# Fitting a helical minibinder to a greasy patch with charged edges

How does a small protein cover exposed leucines and phenylalanines while accommodating the lysines, arginines and backbone groups beside them? Nonpolar surfaces favor burial, but polar groups resist losing their water unless they get a partner in exchange. That was the problem posed by this site on a polyketide cyclase/dehydrase.

Target sequence: MKRLFLLSVTLLMSYTVMAKEIKTEIVIHATPEKIWKILTDFGNYPQWNPFIVSVTGEVENGNKIVVSIKPPDRKGMIFKPIILTRINNKELSWQGNLLFKGLFDGKHKFELIDNGDGTTTFIQSEKFSGIFIWLFNPRNTKKGFNEMNQKLKELAESK

The starting minibinder, 65 residues long: MEEVYKRYEELLKSVDDEEVKREIEFLFEMFLDNDDEKTPEALYLMIEVFKEYIERRRRKKKEKE

Structure prediction before any mutation:
């Protein structure tokens, strides 16, 4: 009973805590289609992506994929999230958790906004939720997002 | 903080699933990077949640055997 009570209190606390979000954006001088091709070419991630160092699996709603990350100055980790959304040339998202759902959950999203002038706004974001989120400082992860964003821009703008 | 690390090390020794162990390590190390919120009390709470999860998982595994 003590364990069930502690778990119940912990879950209740997560329902009262504001979710944290990392949101980064960068303007890329390339079309949404060109950027989308890079983002969905999972096999090439190890060649350019300093943060999401590999992704394997099929990009289809409901499918589990294997995502390897290397946060700045920290040991790498493998996540097995589930694809939530794929809208060609516009949006790719997935959701996963550590240990159990409700402890430390994350929804990762790539968005492409066509600016209408030959450039694209790329938004990389993650919404965090769970009972441990109030202990989480997103600074290091946000740094990783920005390192990826810059490399994506460089690659997309190259010939 | 010495007692927090001692409890954490004892916890890790009790984990027999390598994927779970790695997830616990990642969470603990990530929260240690939060200089503003890492208090002994918060870390003790986190370790107790990890312990409850591991014990519950072990019981469920036994029930399937």
């Amino acid at each position: 009973m003590k364990r069930l009570f502690l778990l119940s209190v912990t879950l209740l606390m997560s329902y009262t805590v504001m979710a944290k979000e990392i949101k980064t954006e960068i303007v890329i001088h390339a079309t949404p289609e060109k950027i989308w091709k890079i983002l969905t070419d999972f096999g090439n991630y190890p060649q350019w992506n300093p943060f999401i160092v590999s992704v394997t699996g099929e990009v289809e709603n409901g499918n589990k994929i294997v995502v390897s990350i290397k946060p700045p100055d920290r040991k790498g980790m493998i996540f097995k999230p589930i694809i939530l959304t794929r809208i060609n040339n516009k949006e790719l998202s997935w959701q996963g958790n550590l240990l159990f759902k409700g402890l430390f959950d994350g929804k990762h999203k790539f968005e492409l906004i066509d600016n209408g002038d030959g450039t694209t706004t790329f938004i990389q974001s993650e919404k965090f939720s769970g009972i441990f989120i109030w202990l989480f400082n997103p600074r290091n992860t946000k740094k990783g997002f920005n390192e990826m964003n810059q490399k994506l821009k460089e690659l997309a703008e190259s010939k | 903080m010495e007692e927090v690390y001692k409890r954490y090390e004892e916890l890790l020794k009790s984990v027999d699933d390598e994927e779970v162990k790695r997830e616990i390590e990642f969470l603990f190390e990530m929260f240690l990077d939060n200089d503003d919120e890492k208090t002994p009390e918060a870390l003790y709470l986190m370790i107790e949640v990890f312990k409850e999860y591991i014990e519950r998982r072990r019981r469920k595994k036994k029930e399937k055997e």

All structures and outcomes here came from a model's predictions, with no experimental check. Each candidate added mutations to the best binder so far, the incumbent, and was compared with it.

## Helix 2 and its neighbors

The first candidate changed binder Phe31 to Met and Tyr53 to Met, and was predicted to bind far worse. Phe31 on helix 2 had nestled among target Phe104, Phe132, Leu135 and Phe136, while Tyr53 on helix 3 hydrogen-bonded to the target's Leu99 backbone. With both rings gone, the model could not place the binder reliably.

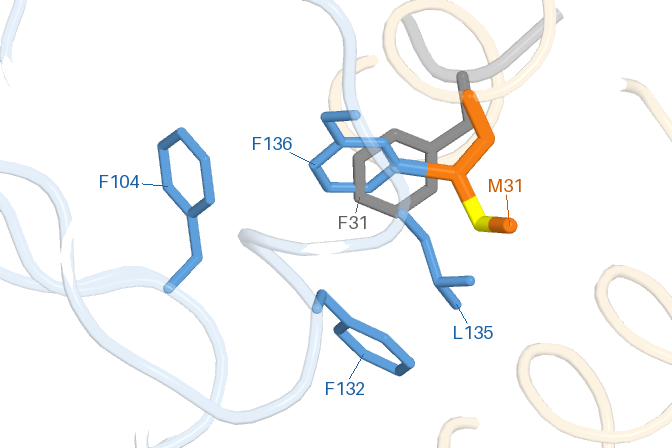
Phe31 to Met beside target Phe104, Phe132, Leu135 and Phe136, with the old side chain gray, the new one orange and the target blue. In every panel, a dashed line is a polar contact in that particular model; some don't hold up in repeat predictions, and the text doesn't count them.

Met30 to Ser with Asp33 to Glu left predicted binding essentially unchanged, so the incumbent stayed. Serine kept target Phe136 but lost Arg74 and Phe104. The longer Glu33, in the loop after helix 2, retained the salt bridge to target Arg74 and added packing against it, perhaps compensating.

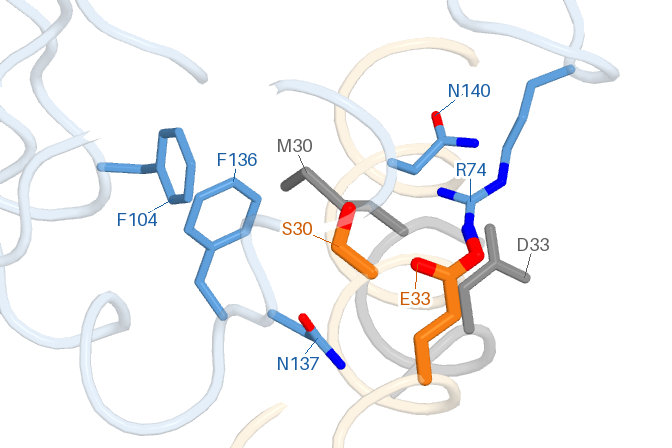
Met30 to Ser and Asp33 to Glu near target Arg74, Phe104, Phe136 and Asn137.

Glu23 to Trp and Phe31 to Tyr made a candidate far less likely to bind, by the model. No convincing pose remained. On helix 2, Glu23 had hydrogen-bonded to the target's Leu99 backbone. Tryptophan may have been too bulky there, or tyrosine's hydroxyl unwelcome among the target's phenylalanines.

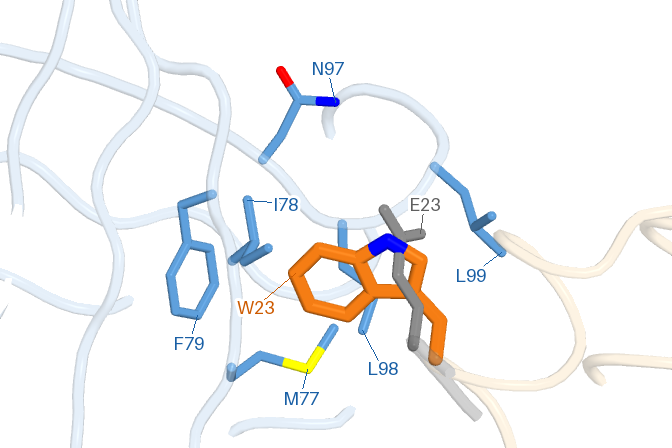
Glu23 to Trp beside target Met77, Leu98 and Leu99.

Arg22 to Gln with Glu52 to Arg was predicted to bind better and became the incumbent. On helix 2, Gln22 still lay against target Met77 and added a hydrogen bond to the Ile78 backbone. On helix 3, Arg52 gave up contact with target Leu6. The new bond was a plausible explanation, though neither mutation was tried alone.

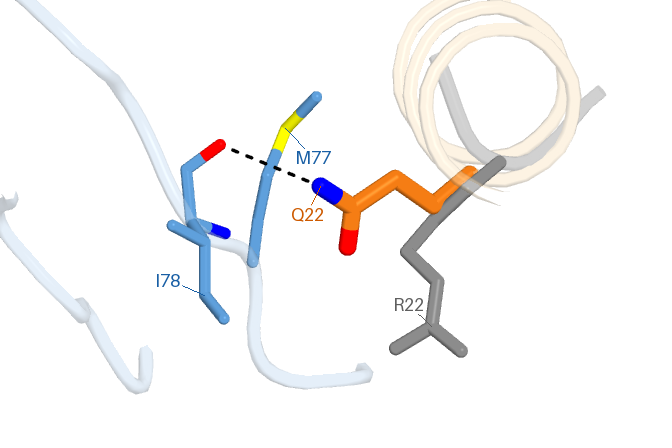
Arg22 to Gln beside target Met77 and Ile78.

With Glu23 to Leu and Phe31 to Leu, predicted binding became far worse, and the model settled on no dependable arrangement. Leucine might seem suited to the target's greasy surface, but it offered no side-chain hydrogen bond at 23 and less reach than a ring at 31.

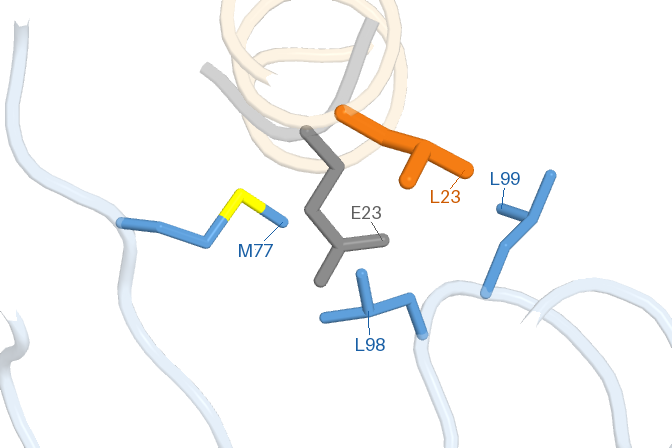
Glu23 to Leu near target Met77, Leu98 and Leu99.

## The polar rim and the leucines beside it

Glu29 to Ile and Leu45 to Asp were predicted to worsen binding. Position 29 on helix 2 only grazed the target, and position 45 on helix 3 had no lasting contact before or after. Binder Met46 lost target Leu135, but the contacts explained little. Aspartate, a poor helix former, may have unsettled helix 3.

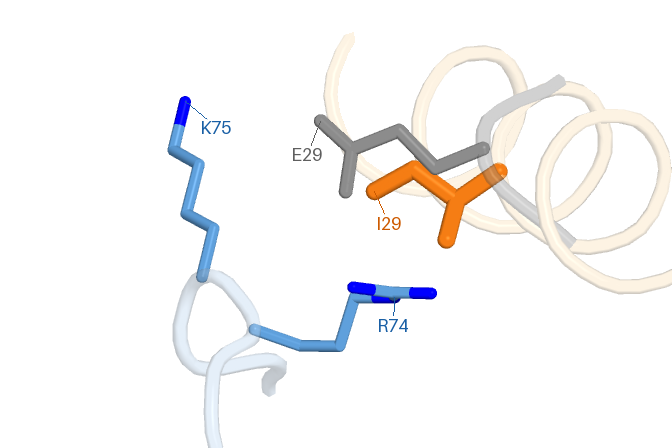
Glu29 to Ile near target Arg74 and Lys75.

Next came Glu23 to Gln and Asp33 to Glu, which the model judged more likely to bind. Both were carried forward. Gln23 hydrogen-bonded to the target backbone at Ile78 as well as Leu99, suiting an amide that can both donate and accept. Glu33 again added packing to its salt bridge with target Arg74, and binder Phe26 picked up target Ile69 and Pro71.

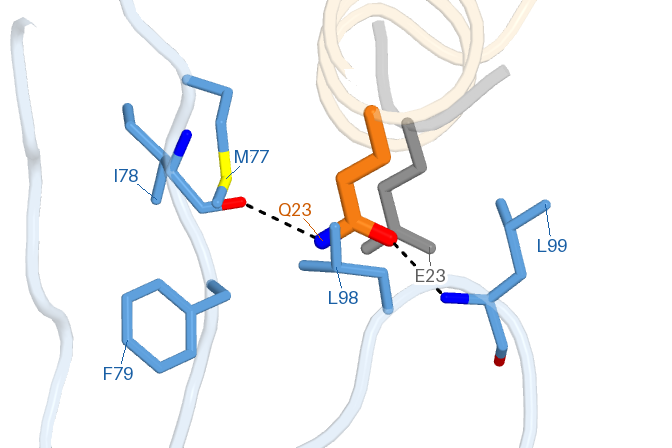
Glu23 to Gln among target Ile78, Leu98 and Leu99.

Changing Phe26 to Met and Leu27 to Ile, both mid-helix 2, gave worse predicted binding. Phe26 had spanned target Ile69, Pro71, Met77 and Leu98, whereas methionine reached only Met77. Ile27 lost target Phe104, and Gln23's bond to target Ile78 disappeared. Shape seemed to matter beyond simple greasiness.

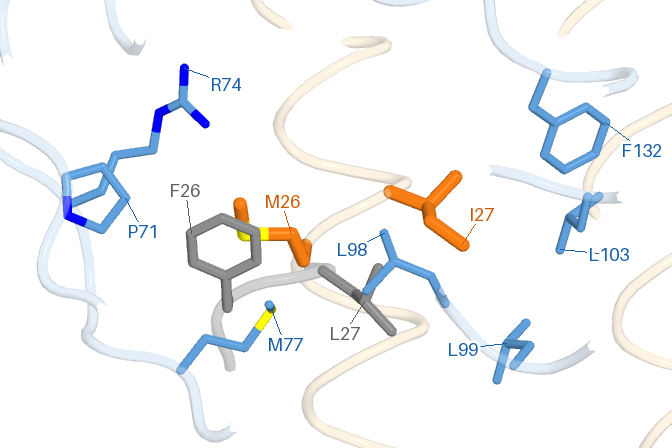
Phe26 to Met and Leu27 to Ile near target Pro71, Met77, Leu98 and Leu99.

Ile24 to Met with Glu29 to Asp made no real difference to the prediction and was not kept. Met24 rested on target Leu99 just as isoleucine had. Asp29 slipped off target Lys75 and merely brushed Arg74, although its negative charge still suited that basic edge.

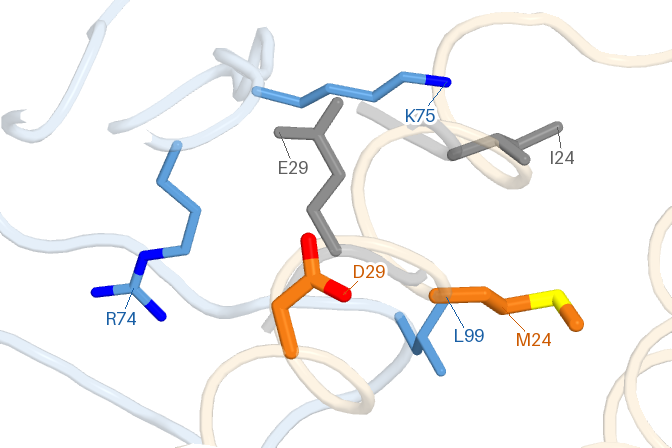
Ile24 to Met and Glu29 to Asp near target Leu99, Arg74 and Lys75.

The candidate with Glu19 to Lys and Gln23 to Glu was less likely to bind, by the model. Glu19 on helix 2 had formed a salt bridge with target Lys80, which lysine could not maintain. Glu23 kept the bond to target Leu99 but lost the one to Ile78. Either loss could have contributed.

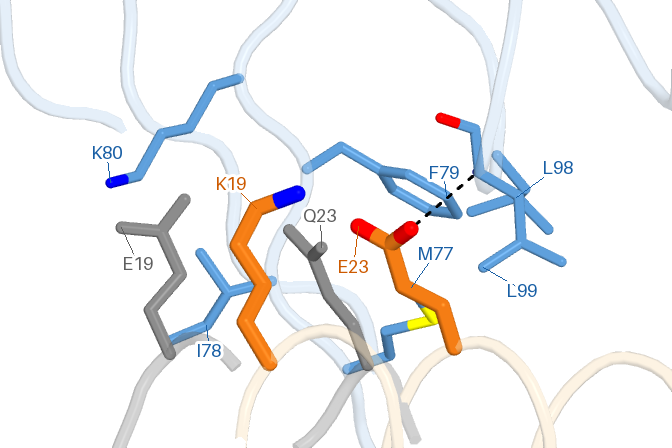
Glu19 to Lys and Gln23 to Glu near target Ile78, Lys80 and Leu99.

Leu27 to Ile, now paired with Asn34 to His, was predicted to bind worse. Ile27 held target Leu98 and Leu99 but missed Phe104 and Phe132, suggesting that branching close to the backbone shortened its reach. In the binder's loop, His34 traded a hydrogen bond to the target's Leu135 backbone for packing against Leu135 and Asn137.

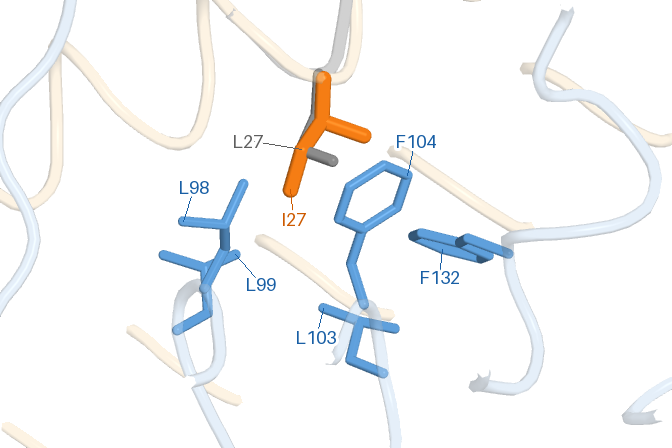
Leu27 to Ile among target Leu98, Leu99, Phe104 and Phe132.

Gln22 to Arg and Glu29 to Lys also lowered the modelled likelihood of binding. Arg22 lost target Met77 and the Ile78 hydrogen bond, ending up near the positive Lys75. Lys29 made no sustained contact, and binder Glu25 lost its salt bridge to that same target lysine. Charge repulsion was a reasonable inference.

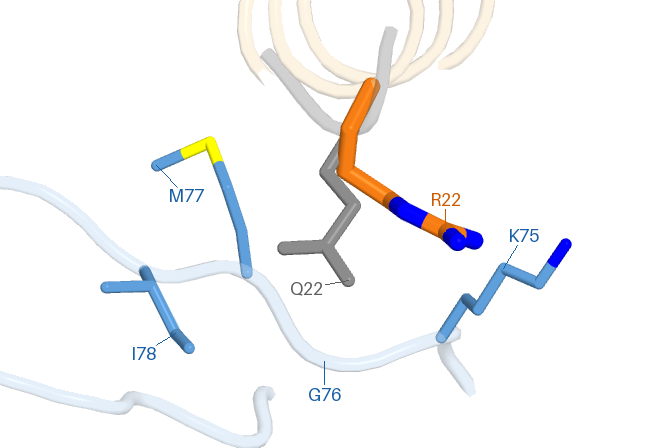
Gln22 to Arg beside target Lys75, Met77 and Ile78.

## The phenylalanine cluster and its surroundings

Gln23 to Val with Met30 to Tyr was predicted to bind far worse, leaving no trustworthy pose. Valine's side chain could not replace glutamine's hydrogen bonds. A rigid tyrosine may also have crowded target Phe104 and Phe136, where flexible methionine had fitted and small serine had seemed tolerable.

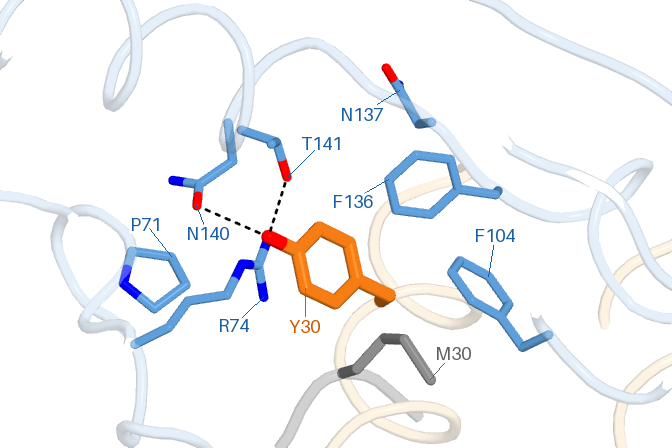
Met30 to Tyr near target Arg74, Phe104 and Phe136.

Lys38 to Pro and Met46 to Leu improved predicted binding, giving a new incumbent. In the binder's loop, Lys38 had no regular partner, while proline settled against target Leu135 and may have stiffened the turn. Leu46 on helix 3 kept target Phe132 but released Leu135. Elsewhere, binder Leu27 gained target Leu103 and Phe31 regained Phe104, so the benefit may have been spread across the interface.

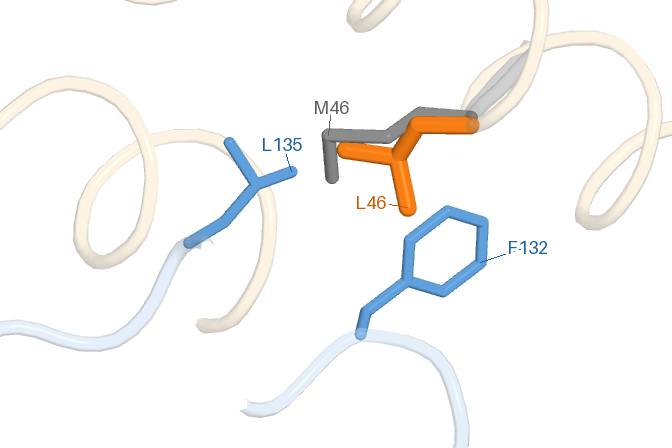
Met46 to Leu beside target Phe132 and Leu135.

Glu19 to Ile with Leu45 to Glu was less likely to bind, according to the model. Ile19 exchanged the salt bridge with target Lys80 for contact with Ile78. Leu45 had by now come to rest on target Phe132, a contact that charged glutamate did not keep. Binder Phe31 also lost target Phe104 and Phe136.

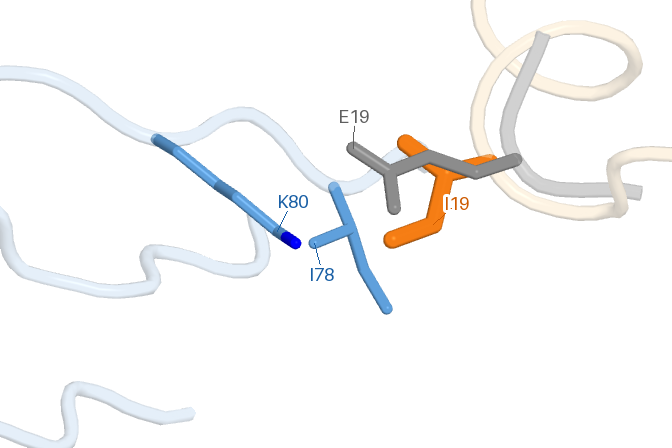
Glu19 to Ile near target Ile78 and Lys80.

For Glu29 to Ser with Phe31 to Met, the prediction was far worse binding. Ser29 touched target Arg74, but Met31 retained only Leu135, losing target Phe104, Phe132 and Phe136. The missing ring was the likelier cause, since position 29 had been peripheral.

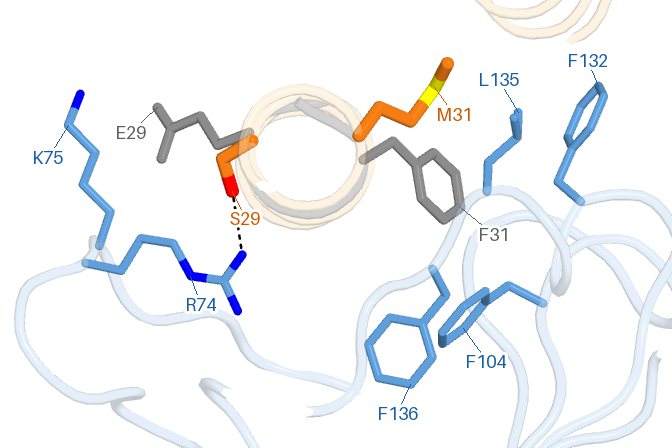
Glu29 to Ser and Phe31 to Met near target Arg74, Phe104, Phe132, Leu135 and Phe136.

## What the target wants

The best design carried Arg22 to Gln, Glu23 to Gln, Asp33 to Glu, Lys38 to Pro, Met46 to Leu and Glu52 to Arg. It had a confidently modelled interface and was predicted to bind far better than the start.

Its sequence: MEEVYKRYEELLKSVDDEEVKQQIEFLFEMFLENDDEPTPEALYLLIEVFKRYIERRRRKKKEKE

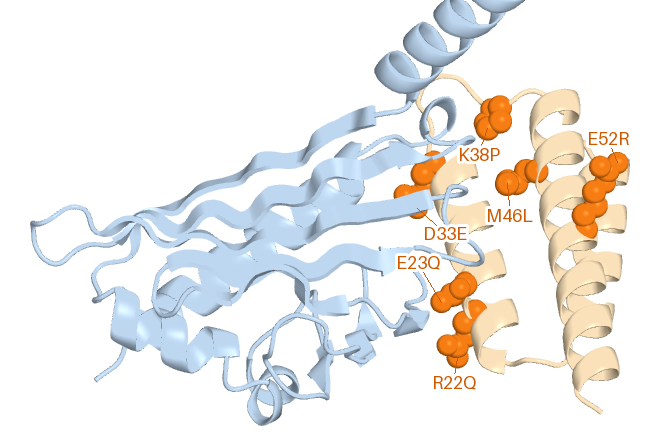
The final complex, with the target pale blue, the binder pale orange and side chains that differ from the start as orange spheres.

The predictions favored a closely fitted nonpolar center: binder Phe31 in the target's phenylalanine cluster, Phe26 across target Pro71, Met77 and Leu98, and Leu27 on target Leu98, Leu99 and Phe104. Binder Pro38, Leu45 and Leu46 extended this cover over target Leu135 and Phe132.

Around that center, they favored polar partners for the target's backbone, namely binder Gln23, Asn34 and Tyr53, along with a neutral Gln22. Acids at binder positions 19, 25, 33 and 35 matched target Lys80, Lys75, Arg74 and Arg139.

The changes to avoid, by the model, were replacing Phe31 or Phe26, putting a hydrophobic residue at 23, isoleucine at 27 or an acid at 45, and facing the basic rim with positive charge. Because mutations always came in pairs, these preferences remained inferences, best supported where several candidates agreed, as at binder positions 23 and 31.